Editing a nanobody against a ribonuclease P protein

The target is the protein component of ribonuclease P from Cytophagia: MNYRLPKSERLHADKLIKELFNEGSSFFLYPFKVQFIVKKDQGSGTSEVLFSVSKKKIKKAVGRNFVKRRMREAYRLNKGLIPSTAPAMCIGLIYVSSDLMEFSEIETKIIMALKKLASIVSEN

The starting binder is a nanobody: EVQLVESGGGLVQPGGSLRLSCTASGMIRSIIRMGWYRQAPGNQRELAATINSDGSTNYADSVKGRFTISRDKNTVYLQMNSLKPEDTAVYYCHLKAEMRMGVRLSYWGQGTQVTVSS

Predicted starting complex, target first:
Amino acid sequence: MNYRLPKSERLHADKLIKELFNEGSSFFLYPFKVQFIVKKDQGSGTSEVLFSVSKKKIKKAVGRNFVKRRMREAYRLNKGLIPSTAPAMCIGLIYVSSDLMEFSEIETKIIMALKKLASIVSEN
Amino acid sequence: EVQLVESGGGLVQPGGSLRLSCTASGMIRSIIRMGWYRQAPGNQRELAATINSDGSTNYADSVKGRFTISRDKNTVYLQMNSLKPEDTAVYYCHLKAEMRMGVRLSYWGQGTQVTVSS
């Protein structure tokens, strides 16, 4: 199991970020809104992820950074829940709670979100 | 499975007209938005026109006054008048639909070629 989250797995391209939020698919699983697109014409490309924390819900940068770091850690440890047979995706994980959740709760919710994402994409 | 079937593309002279259609089929709870995006060779895919479930529309500046989007149930139409060579592109139908409560999915058609050439 590869638990690393290298730069190639981080969503950077402004074009893809805009596409993700304007034309992407989505679902809600408190405390996350999950945005995603399936990369076309790239059967086995690398999935990319963006982490965001709502400024409206958590106003202090220190609080947002702590939540974002926990989200990155939880994703890094659990990204293998998406099967290797699934298509590569661009994924946005947006934290929309005002609570500064413990790592264990964030990890539980990330696991649930990744399982739901895997289920949706495997239904074709 | 949701499918989008596009038709109406082709070759036309400058100043001519084409009408694109796209029909969405499958189990859809509700349509949020349908529309057309286009991609010319070497360029990024860009919005041409969209129509929301409430009937409101959005057009790229480059097509305003020449293109008209409309929808009848699960079929979206793009009437393209006064076509110019710069309108040459592959046109993709796009659907954003609610599939079940809280789950909104985006679908793309296979694309249809529009070529405007003298």

Residues are numbered sequentially along each chain, not by an antibody scheme. All structures and outcomes here are computed predictions, not measurements.

The site runs from the target's helical Asn22 and Glu23, through a loop at Gly24, into a strand carrying Ser25, Ser26 and Phe27. Nearby are Phe36, on another strand, and the helical residues Lys15, Lys116, Ile120 and Glu123. The binder's CDR3 loop follows the first strand, while its framework residues Tyr37 and Trp108 meet the target's Glu23. Each step edits the binder's best design so far, the parent.

Does predicted binding rise after His94Gln, at the base of CDR3? No, it falls. Histidine rests against the target's Glu23, whereas with glutamine the binder has no reliable placement. A flexible amide may be a poor substitute for a flat ring here.

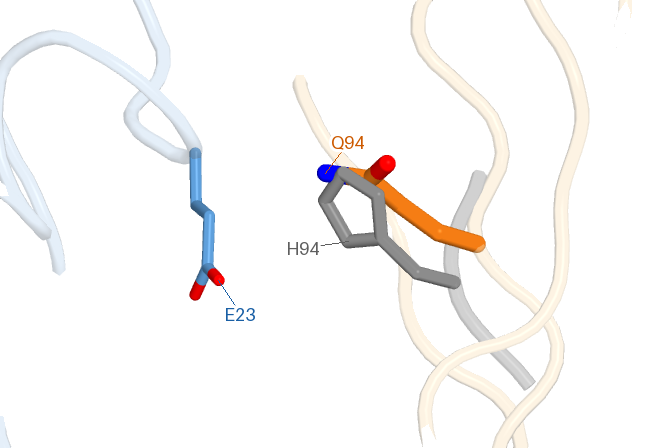
His94Gln beside the target's Glu23, with the old side chain gray, the new one orange and target residues blue. Dashes in these pictures mark polar contacts in a single prediction; only those that persist from model to model count as bonds in the text.

Does Arg104Glu, in CDR3, strengthen modelled binding? Yes, it does. The backbone hydrogen bond with the target's Ser26 survives, and glutamate adds a side-chain bond to that serine. The binder's Gln44 also gains a hydrogen bond to the target's Lys15. An acceptor seems useful beside Ser26, and negative charge may suit this lysine-rich target. The edit is carried forward.

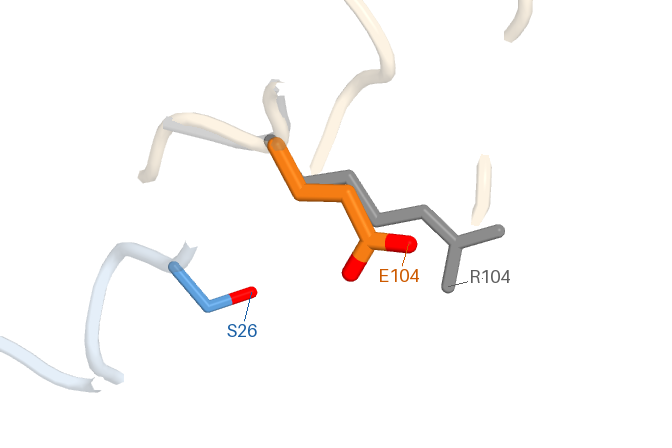
Arg104Glu with the target's Ser26.

Is Val103Pro, next door, expected to enhance or reduce affinity? It is expected to reduce it sharply. Valine only grazes the target's Ser26, Phe27, Lys116 and Ile120, yet the proline variant finds no dependable fit. Proline restricts the backbone and removes an amide hydrogen, which may disturb the neighboring strand pairing.

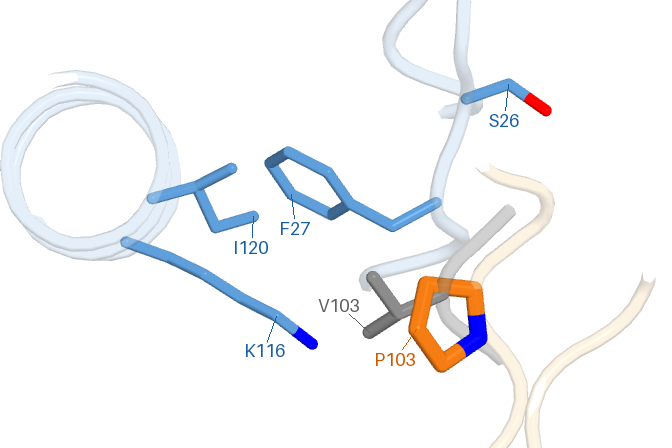
Val103Pro among the target's Ser26, Phe27, Lys116 and Ile120.

Should Asn58Asp, in CDR2, bind more tightly than the parent? No, predicted binding is about the same. Neither residue keeps contact with the target, and losing the bond from the binder's Gln44 to Lys15 makes little apparent difference. The parent stays.

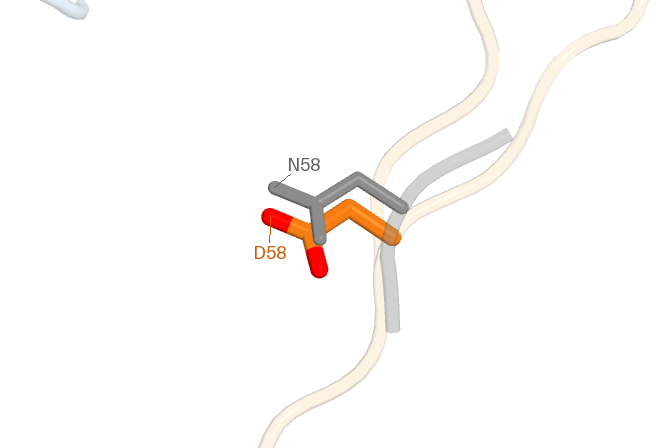
Asn58Asp, with no target residue near enough to draw.

Does computed binding rise after Ser106Asp, in CDR3? No, it falls steeply. Serine sits against the target's Gly24, donates a hydrogen bond to the backbone of Glu23, and bonds through its own backbone to Ser25. The aspartate variant cannot be placed with confidence. A carboxylate cannot replace that donor and would probably be repelled by Glu23.

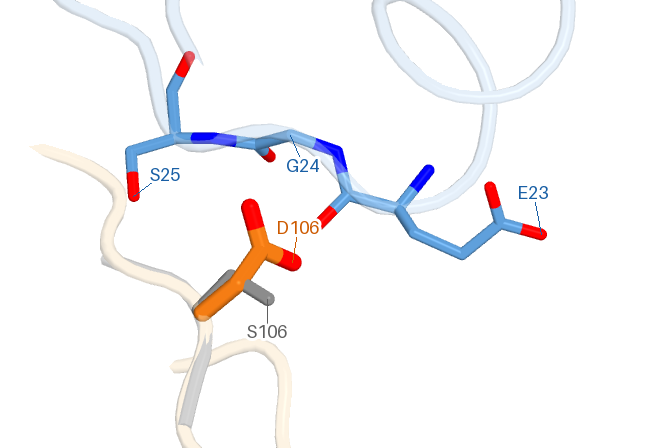
Ser106Asp laid onto the parent's pose, with the target's Glu23, Gly24 and Ser25.

Does Ser106Tyr strengthen predicted binding? No, binding gets much weaker, and no clear pose emerges. Tyrosine has a hydroxyl too, but at the far end of a large ring, presumably unable to reach the backbone that serine holds at close range.

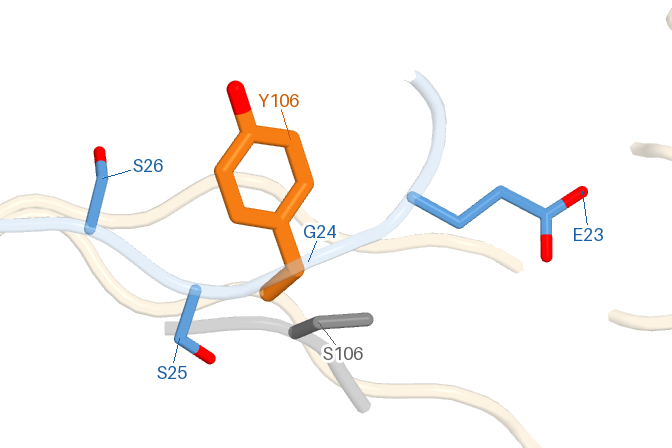
Ser106Tyr by the target's Glu23, Gly24, Ser25 and Ser26.

What is expected of Lys96Arg/Val103Ile/Glu104Arg, all in CDR3? A large loss of affinity. In the parent, Lys96 bonds to the backbone of the target's Gly24, Val103 makes light contact, and Glu104 holds Ser26. The variant has no settled pose. It undoes the earlier gain at 104 while enlarging the other side chains, so no single edit can be blamed.

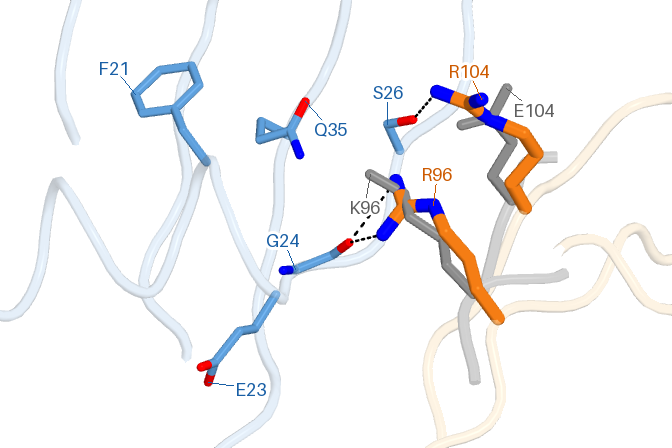
Lys96Arg and Glu104Arg near the target's Phe21, Glu23, Gly24, Ser26 and Gln35.

Is Ser106Thr predicted to bind more tightly than the parent? No, about as tightly. Threonine keeps serine's hydrogen bonds and adds one to the backbone of the target's Gly24, while the binder's Leu105 settles against Ile120. However, the binder's Arg33 loses its bond to Asn22, and His94 loses hold of Glu23. A short hydroxyl side chain seems to fit, with gains and losses balancing. Serine stays.

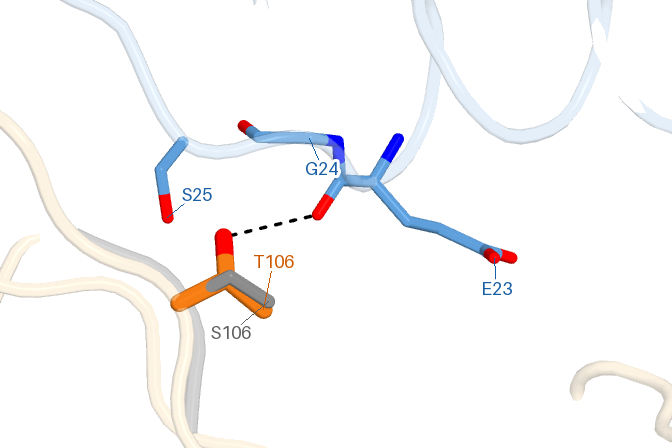
Ser106Thr with the target's Glu23, Gly24 and Ser25.

Does modelled binding rise after Val103Trp? No, it drops a long way, leaving the binder's position uncertain. Valine's light contacts might suggest room to spare, but an indole is probably too bulky for the space between the target's strand and helix.

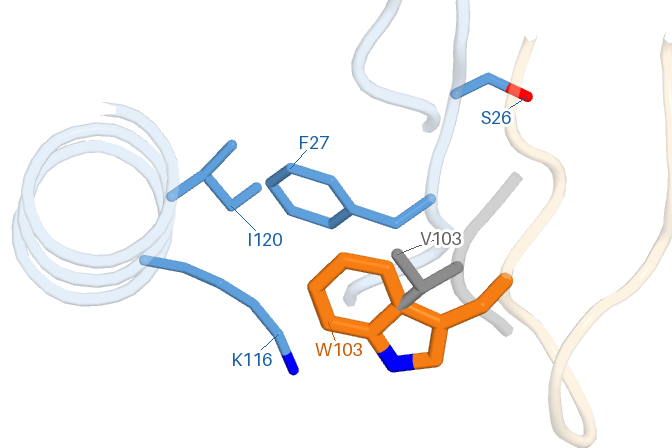
Val103Trp among the target's Ser26, Phe27, Lys116 and Ile120.

Does Met101Gly, in CDR3, strengthen computed binding? Yes, it does. Methionine has no lasting target contact, while glycine just brushes the target's Lys116. The binder's Val103 now nestles against Ile120, although Gly102 loses a backbone bond with the target's Phe28. Glycine's flexibility may let the loop shift toward the helix. This becomes the parent.

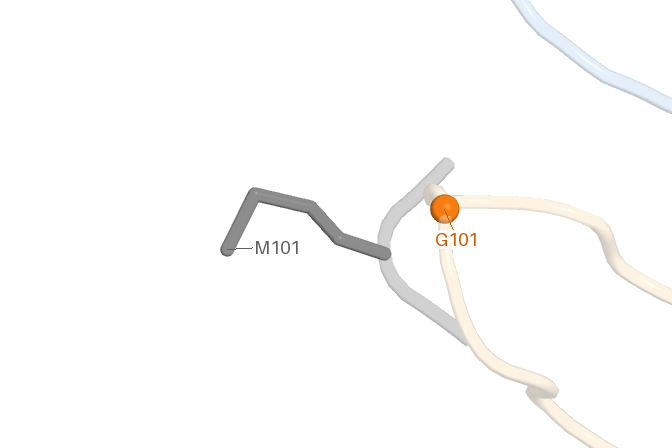
Met101Gly, with no target residue close enough to show.

Is Arg33His/Gly102Phe/Tyr107Lys expected to enhance or reduce affinity? To reduce it greatly. Arg33 in CDR1 only skims the target's Asn22, while in CDR3 Gly102 skims Ser26 and Phe27, and Tyr107 skims Asn124. The variant has no trustworthy placement. Replacing glycine with a ring could strain the loop, but these slight contacts do not identify a cause.

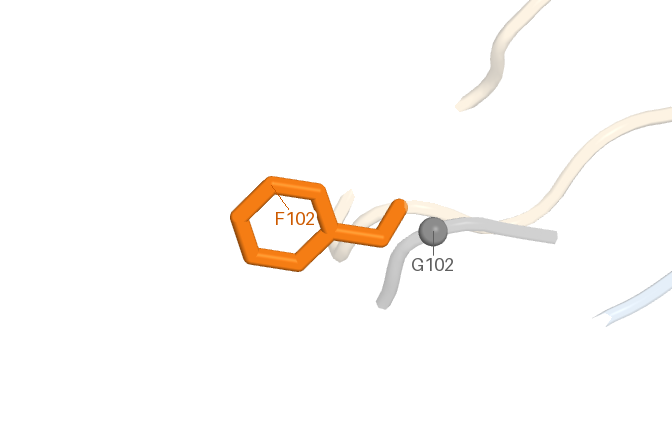
Gly102Phe laid onto the parent's pose, with no target residue in drawing range.

Should Ser106Trp bind more tightly than the parent? No, far less tightly in the prediction. Serine's close fit against the target's Glu23 to Ser25 gives way to an unresolved pose. As with tyrosine, a large rigid ring probably has nowhere to go.

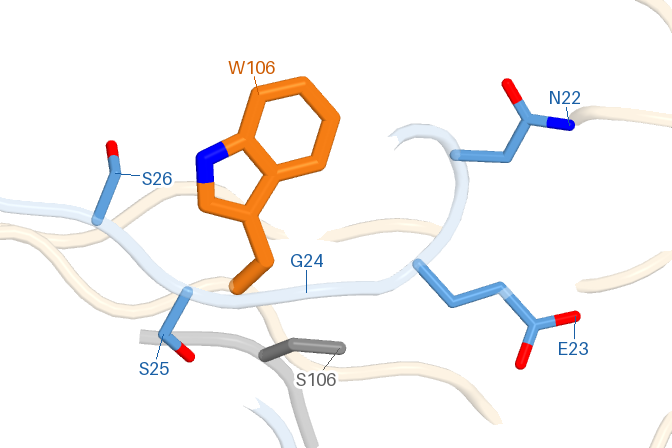
Ser106Trp beside the target's Asn22 through Ser26.

Does predicted binding rise after His94Ser/Leu105Tyr/Ser106Arg, all in CDR3? No, it falls. Tyr105 lies against the target's Phe36 and Ile120, which leucine hardly reaches, and Val103 also meets Phe36. But Ser94 leaves the target's Glu23, and Arg106, though touching Glu23 and still paired with Ser25, lacks serine's bond to the Glu23 backbone. The binder's Tyr37 and Lys96 lose their holds on Glu23 and Gly24. These losses seem to outweigh the added packing, though the edits cannot be judged separately.

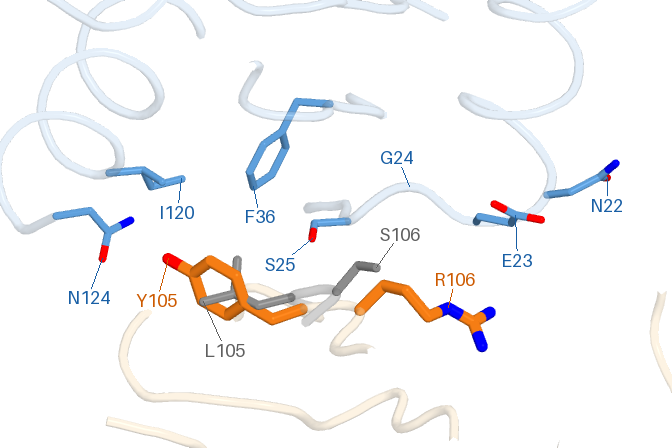
Ser106Arg and Leu105Tyr with target residues including Glu23, Gly24, Ser25, Phe36 and Ile120.

Does His94Tyr strengthen modelled binding? Yes, it does. Tyrosine keeps a ring against the target's Glu23 and hydrogen-bonds to its backbone, while the binder's Ser106 gains a bond to the backbone of Gly24. The longer side chain seems to put a donor within easy reach without giving up packing. The edit is kept.

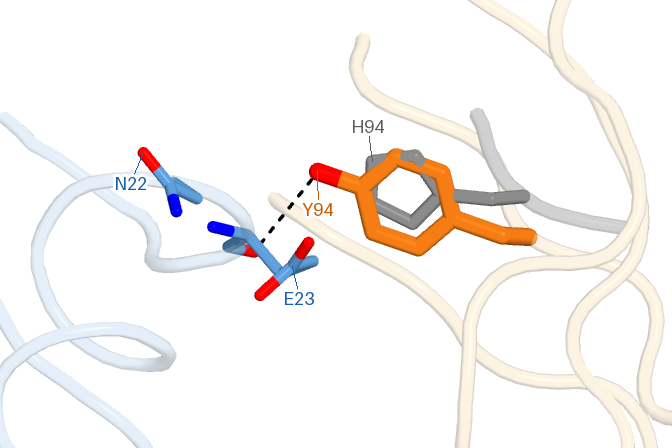
His94Tyr with the target's Asn22 and Glu23.

Is Ser30Gly/Glu98Arg/Leu105Met expected to enhance or reduce affinity? It is expected to enhance it. Positions 30, in CDR1, and 98, in CDR3, have no stable target contact before or after. At 105, methionine lies snugly against the target's Phe36 and Ile120, where leucine only grazes them. A longer, flexible hydrophobic chain is a plausible explanation, but no variant isolates it. All three edits are carried forward.

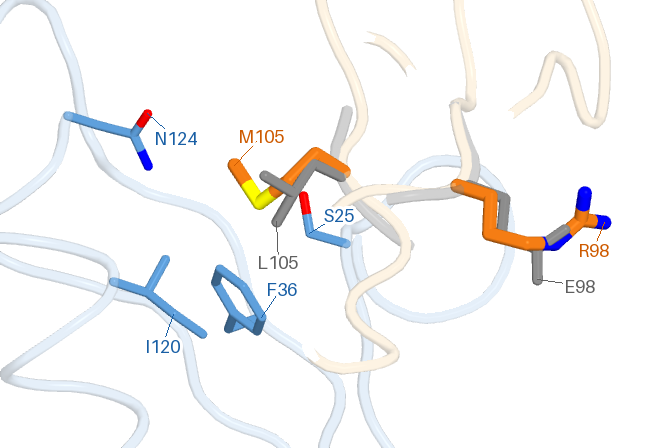
Leu105Met and Glu98Arg, with the target's Ser25, Phe36, Ile120 and Asn124.

Is Tyr94Ile predicted to bind more tightly than the parent? No, much less tightly. Isoleucine scarcely reaches the target's Glu23 and cannot make tyrosine's hydrogen bond. The binder's Arg33 gains a salt bridge to Glu23, but this apparently cannot compensate.

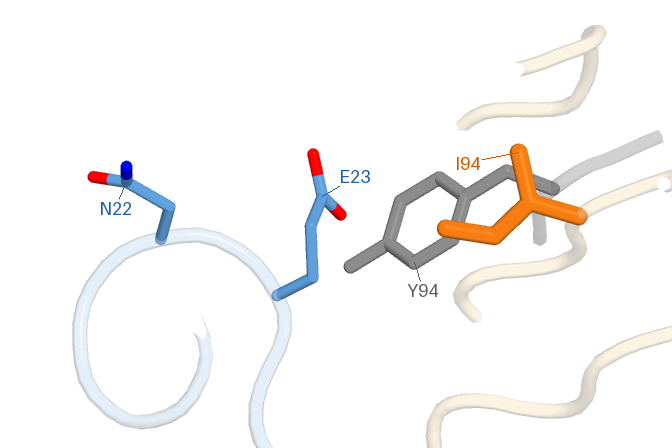
Tyr94Ile near the target's Asn22 and Glu23.

Does computed binding rise after Tyr94Asn? No, it falls. Asparagine can donate hydrogen bonds but seems too short, making no persistent target contact. The binder's Tyr37 loses its bond to Glu23, and Ser106 trades its bond to Gly24 for simple packing. Polarity alone does not appear to replace the ring.

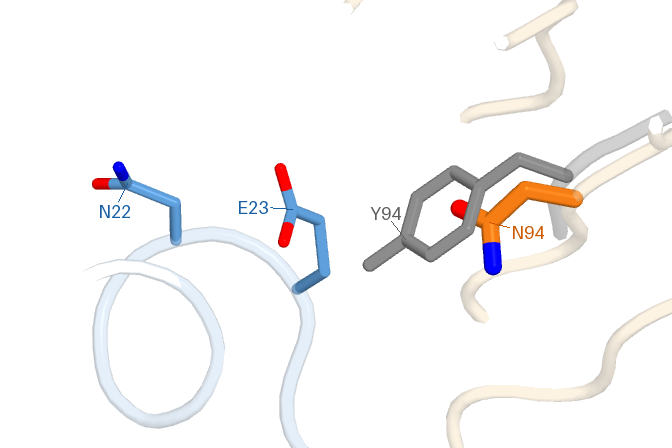
Tyr94Asn near the target's Asn22 and Glu23.

The best design carries Ser30Gly/His94Tyr/Glu98Arg/Met101Gly/Arg104Glu/Leu105Met, with a confidently modelled interface and far better predicted binding than the start: EVQLVESGGGLVQPGGSLRLSCTASGMIRGIIRMGWYRQAPGNQRELAATINSDGSTNYADSVKGRFTISRDKNTVYLQMNSLKPEDTAVYYCYLKARMRGGVEMSYWGQGTQVTVSS

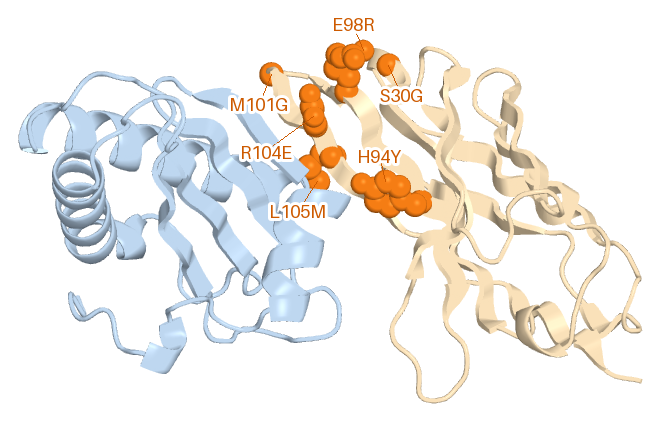
The final complex, with the target pale blue, the binder pale orange and the changed side chains as orange spheres.

What, then, does this target want? The predictions favor surrounding its Glu23 with aromatic residues: the binder's Tyr37, Trp108 and Tyr94, the last also bonding to the target's backbone. They favor a short hydroxyl side chain at binder position 106, serine or threonine, to hold the turn from Glu23 to Ser25, with Lys96 alongside bonding to Gly24. At 104, glutamate is preferred to arginine, although only its backbone bond to Ser26 persists in the final model.

Toward the target's Ile120, the predictions favor compact valine at binder position 103 and, less certainly, methionine at 105, which also covers Phe36. Glycine suits 101, where the final backbone bonds to the target's Lys116, and the binder's Arg100 keeps its salt bridge to Glu123. They disfavor an acid or large ring at 106, proline or tryptophan at 103, and the non-aromatic side chains tried at 94.